# Mutating a minibinder against a thiol:disulfide interchange protein

The starting design is a helical minibinder of 90 residues, modelled against a thiol:disulfide interchange protein from Betaproteobacteria.

Target sequence: MTLLMRFLSSLLFVAFIGSTASYADELQSGRDYSMIDQPLAVPKDKIEVVEFFSYGCPHCNDFHPVLDAWAAKLPKDVTLRRVPVSFNRPSWARLSRVYFTLDAMGDLPRLNGAVFKALHEDRINFNSDEVVIDWAVKNGLDGKKFGAMLSSFSIQSMVPRADQESASAHIQGVPSLVVDGKYLLNNESAANFGDLLKHVDSLVAKARAERKRKTK

Starting design: MSEEMKRLIEQYKRDAKNLYKGLLQMLNGGRKNPFWNILADKGAEKEALDDFDALKEEYKKKLKDYPEAFDELERIKNKFKGELKKELAK

The two are predicted to dock like this:
């Protein structure tokens, strides 16, 4: 009888249970998020999630419907704020003015998606304020009021403030998400946008627990 | 005056350099994380290159009384557009 066939049966240990790793998936600093060493200003009574974005960014275009659906289900103690960034690009600085103008006029809920559509689906180049005003008129806005606000000192001054906030958060690209002014999401650790927002939900829960400890 | 022309040219150089740095930062970010790749197609690349032309035109307006500056503005613009084109080719 051959001894050769017996050696393999001794090596077939049943060790497959050892890889049923615990599903206690806590987010890890350095892998799933990083800490902002000088935290951003945050509201006292809400956990704020900030998206840094640009209308000019294709990934921001892909993300905004998923983010909107997530935001529609937020609990009362959590809020979303969007911050447009320019990265010193004149074209993106104009897009930041568009965001702030629509927000100031109260039209952002209706028209935020329409800006993304104009740039990424209709391929309209917002290369001058006149093109932007024409688009705004075609979307039911008063062109004179929109144009005056778009060029106003108030709106123009918001652009460098937003860019400074992104620099303080050490934003390297867009879209980027910050929870409670201090947890910067690592997008690469998430499988997709839905998974990224589950990571955001976990950091919101972490921030909520931390705030409760501070009030004791 | 000649001092105003020099000041505006120096400001243009700083703004053009900062524009280039911002685009390079985003290009490098996109190489590390695909969620940050804002220069993903030829249309987006063209828009980024056109930002240098837009910045130059802004400064041509500021320097309208100093047309002797326009060649220098063009040279600075072409320098940074050329540098970005090299990075995009990688």
């Amino acid at each position: 009888m051959t001894l050769l066939m017996r050696f393999l049966s001794s090596l077939l240990f049943v060790a497959f249970i050892g890889s049923t790793a615990s599903y206690a998936d806590e987010l890890q600093s350095g892998r799933d998020y990083s800490m902002i060493d000088q935290p951003l200003a945050v509201p006292k009574d809400k956990i704020e999630v900030v998206e840094f974005f640009s209308y000019g960014c294709p990934h921001c275009n892909d993300f905004h419907p998923v983010l909107d659906a997530w935001a529609a289900k937020l609990p009362k103690d959590v809020t979303l704020r969007r911050v447009p960034v320019s990265f010193n690009r004149p074209s993106w600085a104009r897009l930041s003015r568009v965001y702030f103008t629509l927000d100031a006029m109260g039209d952002l809920p209706r028209l935020n998606g329409a800006v993304f559509k104009a740039l990424h689906e209709d391929r309209i180049n917002f290369n001058s304020d006149e093109v932007v005003i024409d688009w705004a008129v075609k979307n039911g806005l008063d062109g004179k009021k929109f144009g005056a606000m778009l060029s106003s000192f108030s709106i123009q001054s918001m652009v460098p403030r937003a860019d400074q906030e992104s620099a303080s958060a050490h934003i390297q690209g867009v879209p980027s998400l910050v929870v409670d002014g201090k947890y910067l999401l690592n997008n690469e650790s998430a499988a997709n946008f839905g998974d990224l927002l589950k990571h955001v939900d976990s950091l919101v829960a972490k921030a909520r627990a931390e705030r409760k400890r501070k009030t004791k | 005056m000649s001092e105003e022309m020099k000041r505006l040219i120096e400001q243009y150089k700083r703004d053009a350099k900062n524009l280039y740095k911002g685009l390079l930062q985003m290009l490098n970010g996109g190489r590390k994380n695909p969620f940050w790749n804002i220069l993903a197609d030829k249309g987006a690349e063209k828009e980024a290159l056109d930002d240098f032309d837009a910045l130059k035109e802004e400064y041509k307006k500021k320097l309208k009384d100093y047309p002797e500056a326009f060649d220098e503005l063009e040279r600075i613009k072409n320098k940074f557009k050329g540098e970005l084109k090299k990075e995009l080719a990688k």

The binder's first helix lies along the target's F87 to W92 stretch and reaches the backbone of target I171. The following binder loop sets W36 against target Q172 to P175, and I38 against target C57 and W92. From the second helix, binder D51 forms a salt bridge with target R89.

All structures and outcomes here are computed, and none has been checked by experiment. Each round mutates the running best, which at first is the starting design.

## Round 1: W36S

Binder W36 rests on target Q172, G173 and V174 and hydrogen-bonds to the P175 backbone, so what happens when it shrinks to serine?

Predicted affinity holds about steady, and the mutation is not kept. Serine only grazes target H59, and binder N33 leaves target E188. The contacts do not explain why removing the ring costs so little.

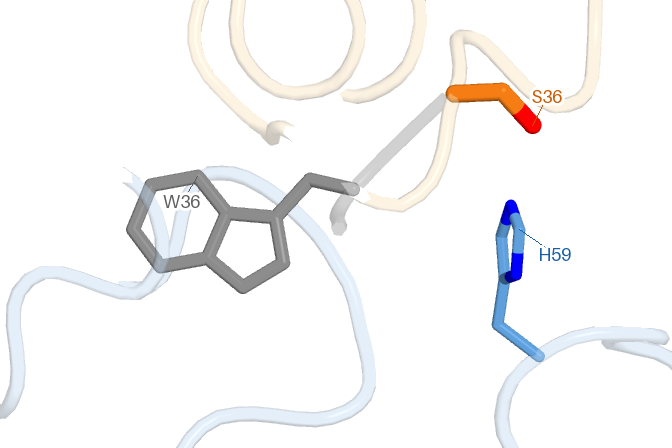
W36S near target H59, with the old binder laid onto the new pose, the old side chain gray, the new one orange and the target's residues blue. Here and below, any dashes link polar atoms that lie close in one sampled model; the text counts only contacts that most of the models share.

## Round 2: W36T

What if threonine takes that tryptophan's place on the target's Q172 to P175 loop?

Again the model sees little difference, so W36 stays. Threonine lies against target G173, V174 and P175 without the hydrogen bond, suggesting that this bond is dispensable.

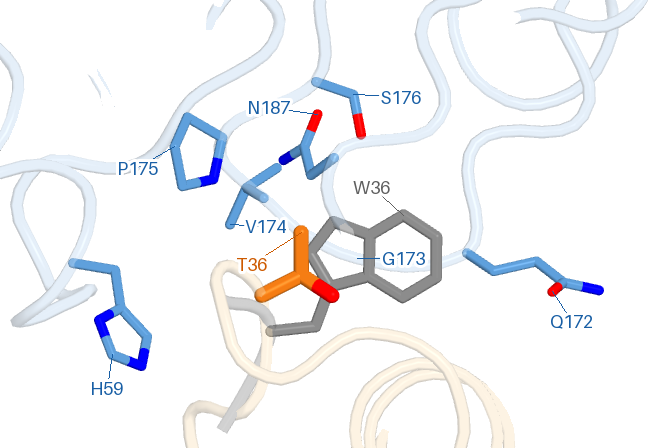
W36T beside target Q172 to S176.

## Round 3: W36M

How does flexible methionine compare with tryptophan on the same target loop?

The variant is about as likely to bind, by the model, and is set aside. Methionine touches target G173 and N187, while a backbone hydrogen bond appears between binder N37 and target H59 and another disappears between binder N18 and target N88. Position 36 seems tolerant of size and polarity.

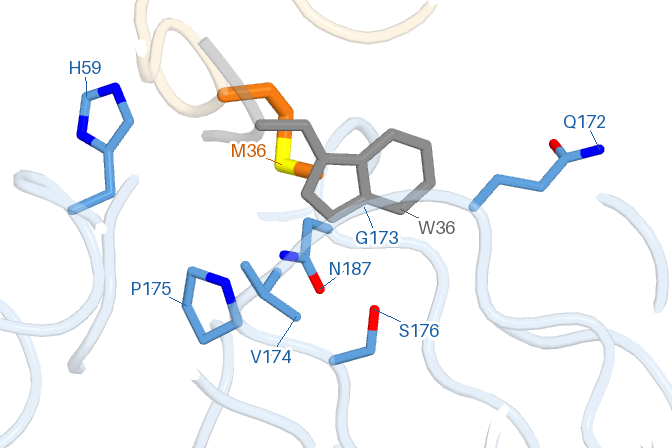
W36M with target Q172 to S176 and N187.

## Round 4: Q25Y

Binder Q25, in the first helix, hydrogen-bonds to the backbone of target I171. What does tyrosine do there?

There is no clear predicted change, and Q25 remains. The ring leans on target Q172, perhaps making up in packing for the lost hydrogen bond.

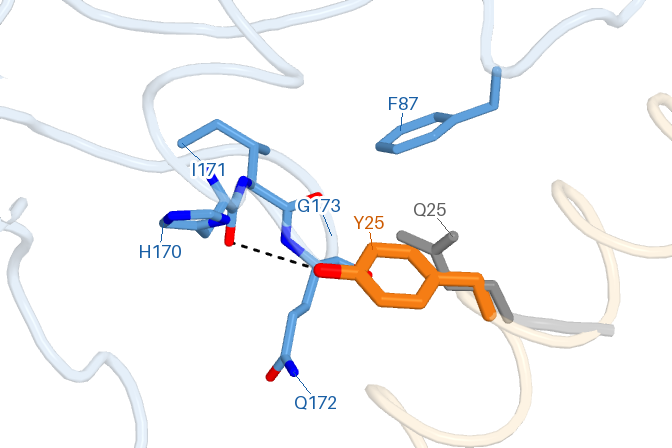
Q25Y near target F87, I171 and Q172.

## Round 5: G29Y

Binder G29, late in the first helix, has no lasting contact with the target. What comes of making it tyrosine?

Predicted affinity increases, and G29Y enters the running best. The ring covers target Q172 and G173, and the tyrosine hydrogen-bonds to target N187. Binder W36 trades target V174 and P175 for H59 and F193. Tyrosine probably helps by reaching a surface that glycine cannot.

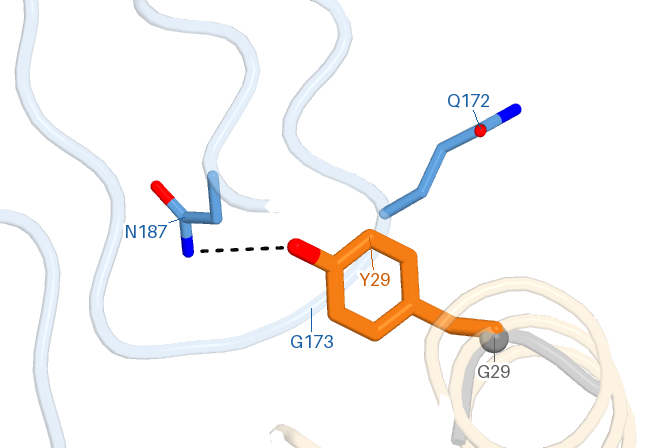
G29Y with target Q172, G173 and N187.

## Round 6: L23Q

Binder L23, in the first helix, lies against target R89. How does polar glutamine fare in its place?

It brings a predicted loss and is dropped. Glutamine still touches R89, but binder D51 loses its hydrogen bond to the target S91 backbone. Leucine may better suit the hydrocarbon part of the arginine side chain.

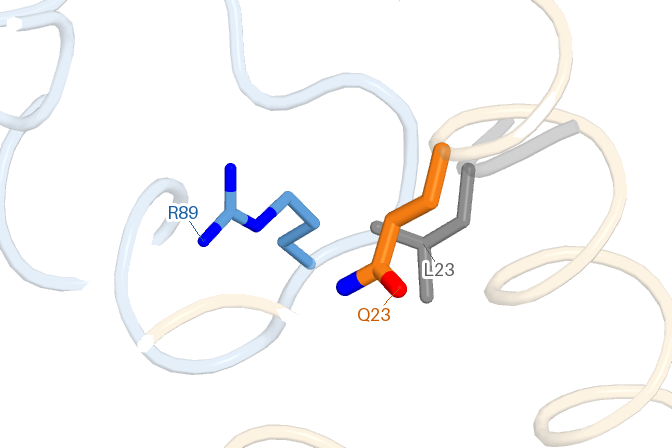
L23Q beside target R89.

## Round 7: M26L

From the first helix, binder M26 meets target F87, R89 and W92. What follows from changing it to leucine?

The result is a large predicted gain, and M26L is carried forward. Leucine keeps F87 and W92 but leaves R89, and binder Q25 and D51 shed some contacts, so added contacts cannot explain it. The branched, less flexible side chain may fit the aromatic rings with less loss of freedom.

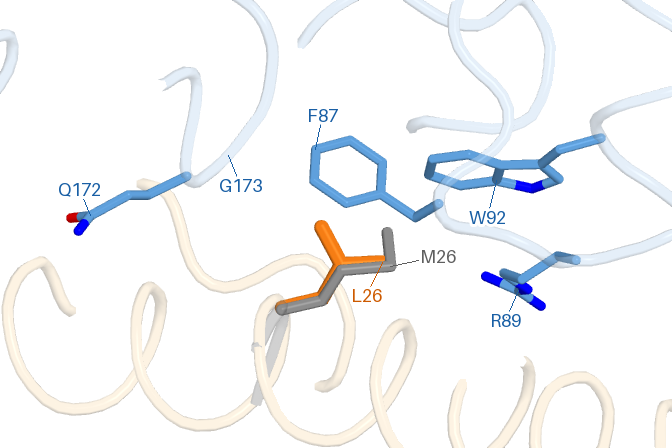
M26L among target F87, R89 and W92.

## Round 8: D51L

Binder D51 pairs with the charge of target R89 and hydrogen-bonds to target S91. What if it becomes leucine?

The variant is far less likely to bind, by the model, and is discarded. It cannot be placed reliably on the target, so its contacts are unknown. Leucine's side chain offers neither charge nor hydrogen bonds, which suggests that these interactions anchor the second helix.

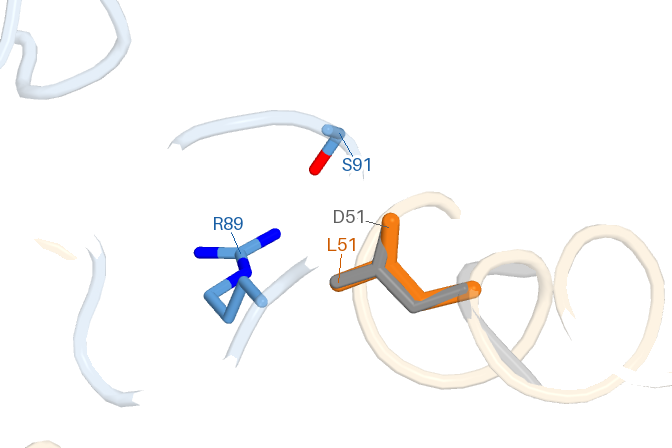
D51L near target R89 and S91, with the variant laid onto the earlier design's pose.

## Round 9: G22Y+Q25A

In the first helix, binder G22 just brushes target F87 and N88, while Q25 touches target F87 and Q172 and bonds to the I171 backbone. What do tyrosine at 22 and alanine at 25 do together?

Predicted affinity decreases sharply, and neither is kept. Y22 meets target F87, A25 makes no steady contact, and binder N18 and L19 lose target N88 and P90, respectively. A bulky ring may wedge the helix away, though the mutations are not tested separately.

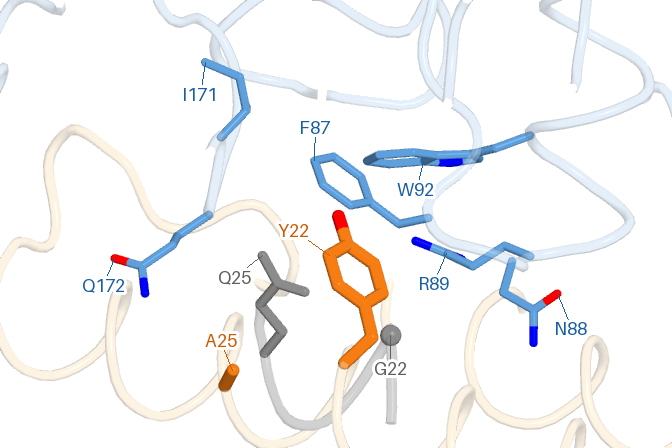
G22Y+Q25A with target F87, N88, I171 and Q172.

## Round 10: F35A

In the binder loop, F35 lies on target F193 and makes a backbone hydrogen bond to target H59. What is the effect of trimming it to alanine?

The design becomes more likely to bind, by the model, and is the new running best. Alanine only skims target H59 and E188, so the contacts leave this gain unexplained.

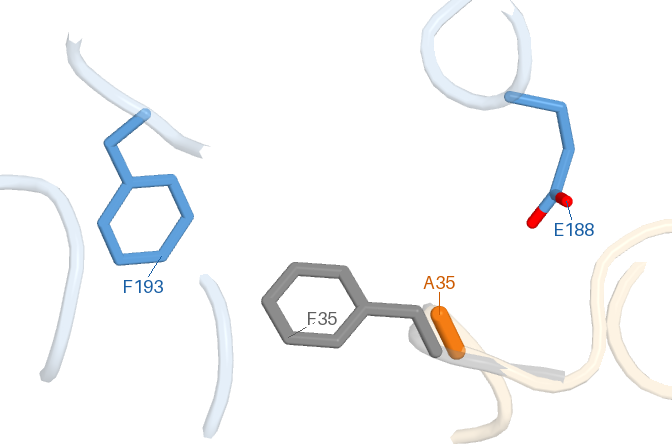
F35A near target E188 and F193.

## Round 11: K17E

Binder K17, in the first helix, makes no steady target contact. Does reversing its charge with glutamate matter?

Predicted affinity barely moves, and K17 stays. Glutamate also stays clear of the target, which probably explains the indifference, although binder L19 slips off target P90.

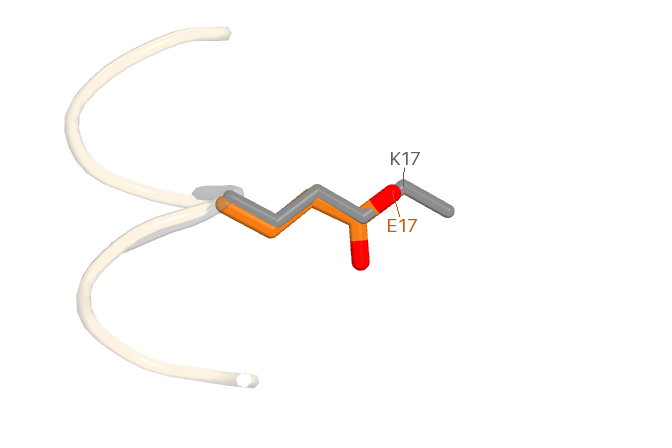
K17E, with no target residue close enough to draw.

## Round 12: A44Q+A54L

Neither A44 nor A54, in the binder's second helix, consistently touches the target. What happens when they become glutamine and leucine?

Together they give a predicted gain, and both join the running best. Q44 reaches target P58 and L54 reaches target S91, while binder D51 settles against target R89 and P90. The longer side chains probably widen the interface, but neither can be credited alone.

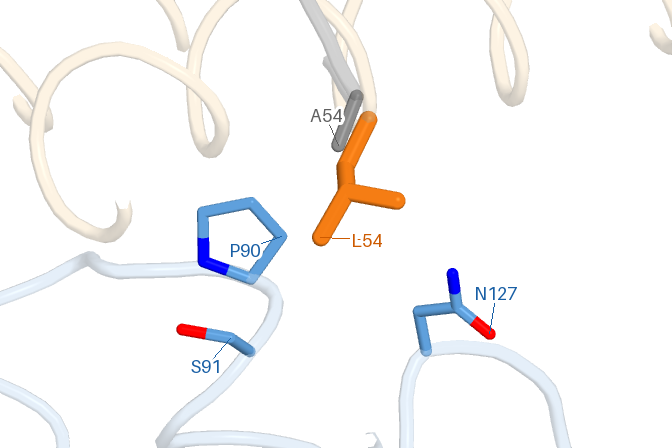
A54L with target P90, S91 and N127.

## Round 13: Q25R

Binder Q25 still contacts target F87, Q172 and the I171 backbone. How does arginine compare?

The prediction is about level, so the running best stands. Of those partners, arginine retains only F87. As with tyrosine, the hydrogen bond to I171 appears optional.

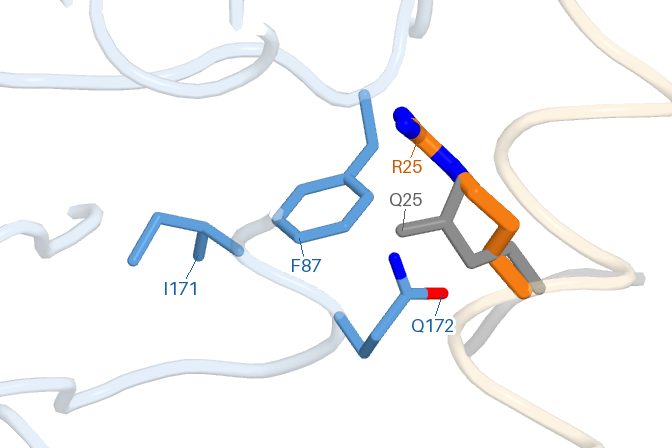
Q25R near target F87, I171 and Q172.

## Round 14: Y29K

Binder Y29 covers target Q172 and G173. What if lysine replaces it?

Predicted affinity decreases, and tyrosine is retained. Lysine gives up that packing for a salt bridge with target E188. A charge pair that competes with water may be worth less here than a ring lying on the target loop.

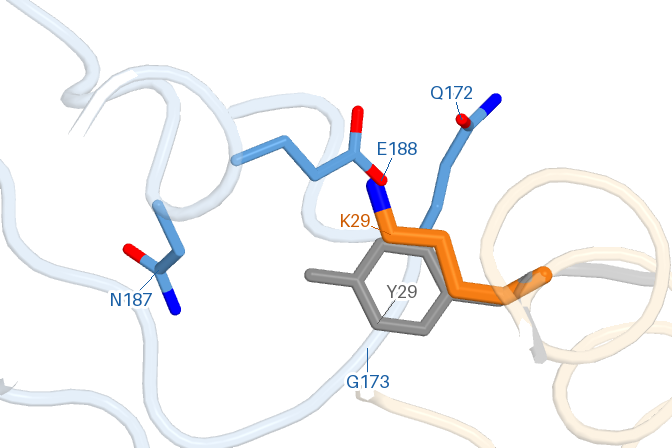
Y29K with target Q172, G173, N187 and E188.

## Round 15: F80Y

Binder F80, in the third helix, has no stable contact with the target. Does tyrosine's extra hydroxyl change anything?

The model rates the designs alike, and F80 remains. Binder Y29 regains its hydrogen bond to target N187, but Y80 stays off the interface, the likely reason it matters little.

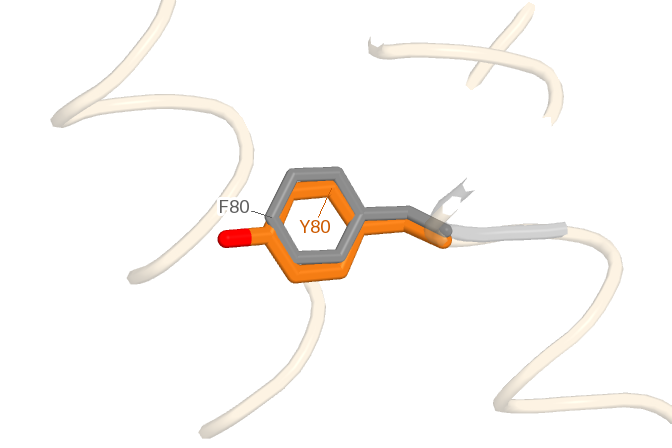
F80Y, with no target residue within drawing distance.

## Round 16: L19E

Binder L19, in the first helix, sits against target R89 and P90. What does glutamate do in that spot?

This variant is less likely to bind, by the model, and is not adopted. Glutamate adds a salt bridge to R89 and hydrogen bonds to target S91, yet binder N18 and Q25 lose their bonds to target N88 and I171. Stripping water from a carboxylate, with binder D51 already serving the same partners, may cost more than the new bonds return.

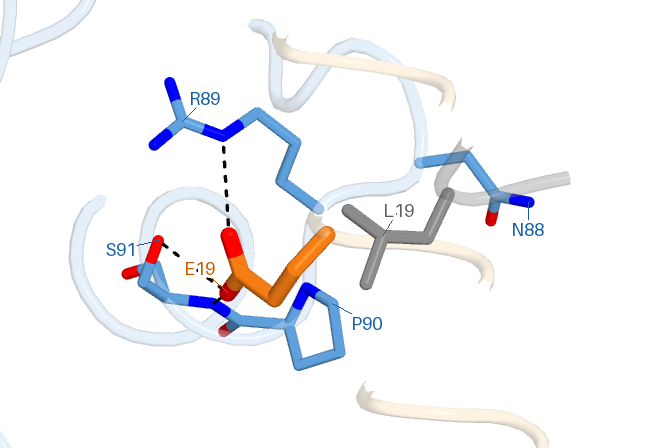
L19E beside target N88 to S91.

## Round 17: N37Y+L54F

Binder N37, in the loop, makes a backbone hydrogen bond to target H59, and binder L54 touches target S91. How do tyrosine at 37 and phenylalanine at 54 fare?

The pair yields a predicted loss, leaving the running best unchanged. Y37 hardly reaches H59, F54 lies against target P90, R94 and N127, and binder D51 no longer packs against target R89. Either the lost hydrogen bond or the extra bulk near D51 could be responsible.

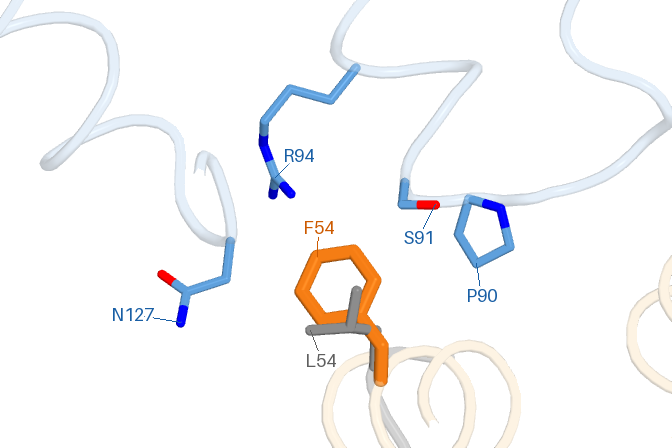
L54F among target P90, S91, R94 and N127.

## Round 18: N18A

Binder N18, in the first helix, touches target N88 and makes a backbone hydrogen bond to it. What happens with alanine?

Predicted affinity is essentially unchanged, and N18 stays. Alanine preserves both interactions, suggesting that the side-chain amide is unnecessary.

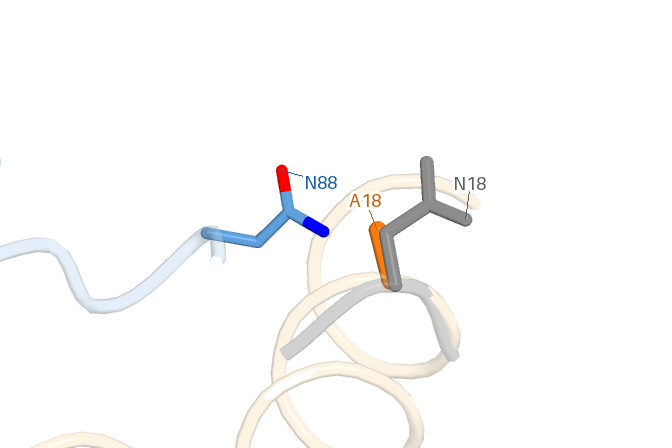
N18A beside target N88.

## Which design comes out best?

The design from round 12 ranks highest, carrying M26L+G29Y+F35A+A44Q+A54L. By the model it is far more likely to bind than the start, and its interface is predicted with confidence.

Final design: MSEEMKRLIEQYKRDAKNLYKGLLQLLNYGRKNPAWNILADKGQEKEALDDFDLLKEEYKKKLKDYPEAFDELERIKNKFKGELKKELAK

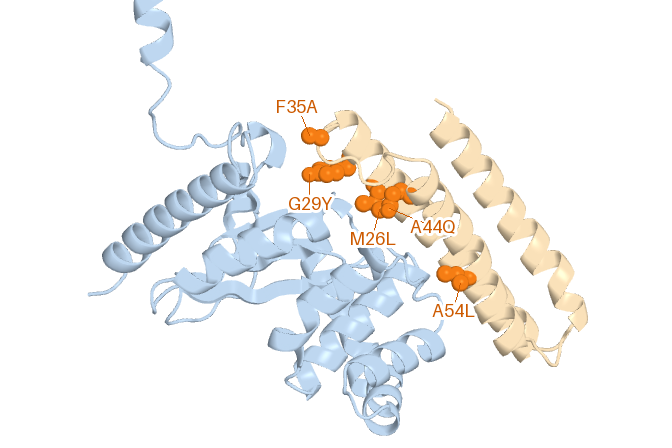
The whole final complex, with the target pale blue, the binder pale orange and the side chains that differ from the start as orange spheres.

## What does this target want from a binder?

The predictions favor a binder centred on the target's F87 to W92 stretch. That means aspartate at binder position 51 for target R89 and S91, leucines at 19 and 23 against R89, and leucine at 26 against target F87 and W92. They also favor tyrosine at binder position 29 over target Q172 and G173, alanine over phenylalanine at 35, and binder Q44 and L54, tested only together, reaching target P58 and S91. Binder positions 17, 18, 25, 36 and 80 tolerate the single mutations tried.

The predictions argue against a nonpolar replacement for binder D51, polar or charged replacements for L19 and L23, lysine at 29, and the pairs G22Y+Q25A and N37Y+L54F. On this modelled surface, a new salt bridge does not make up for losing a well-placed leucine or aromatic ring.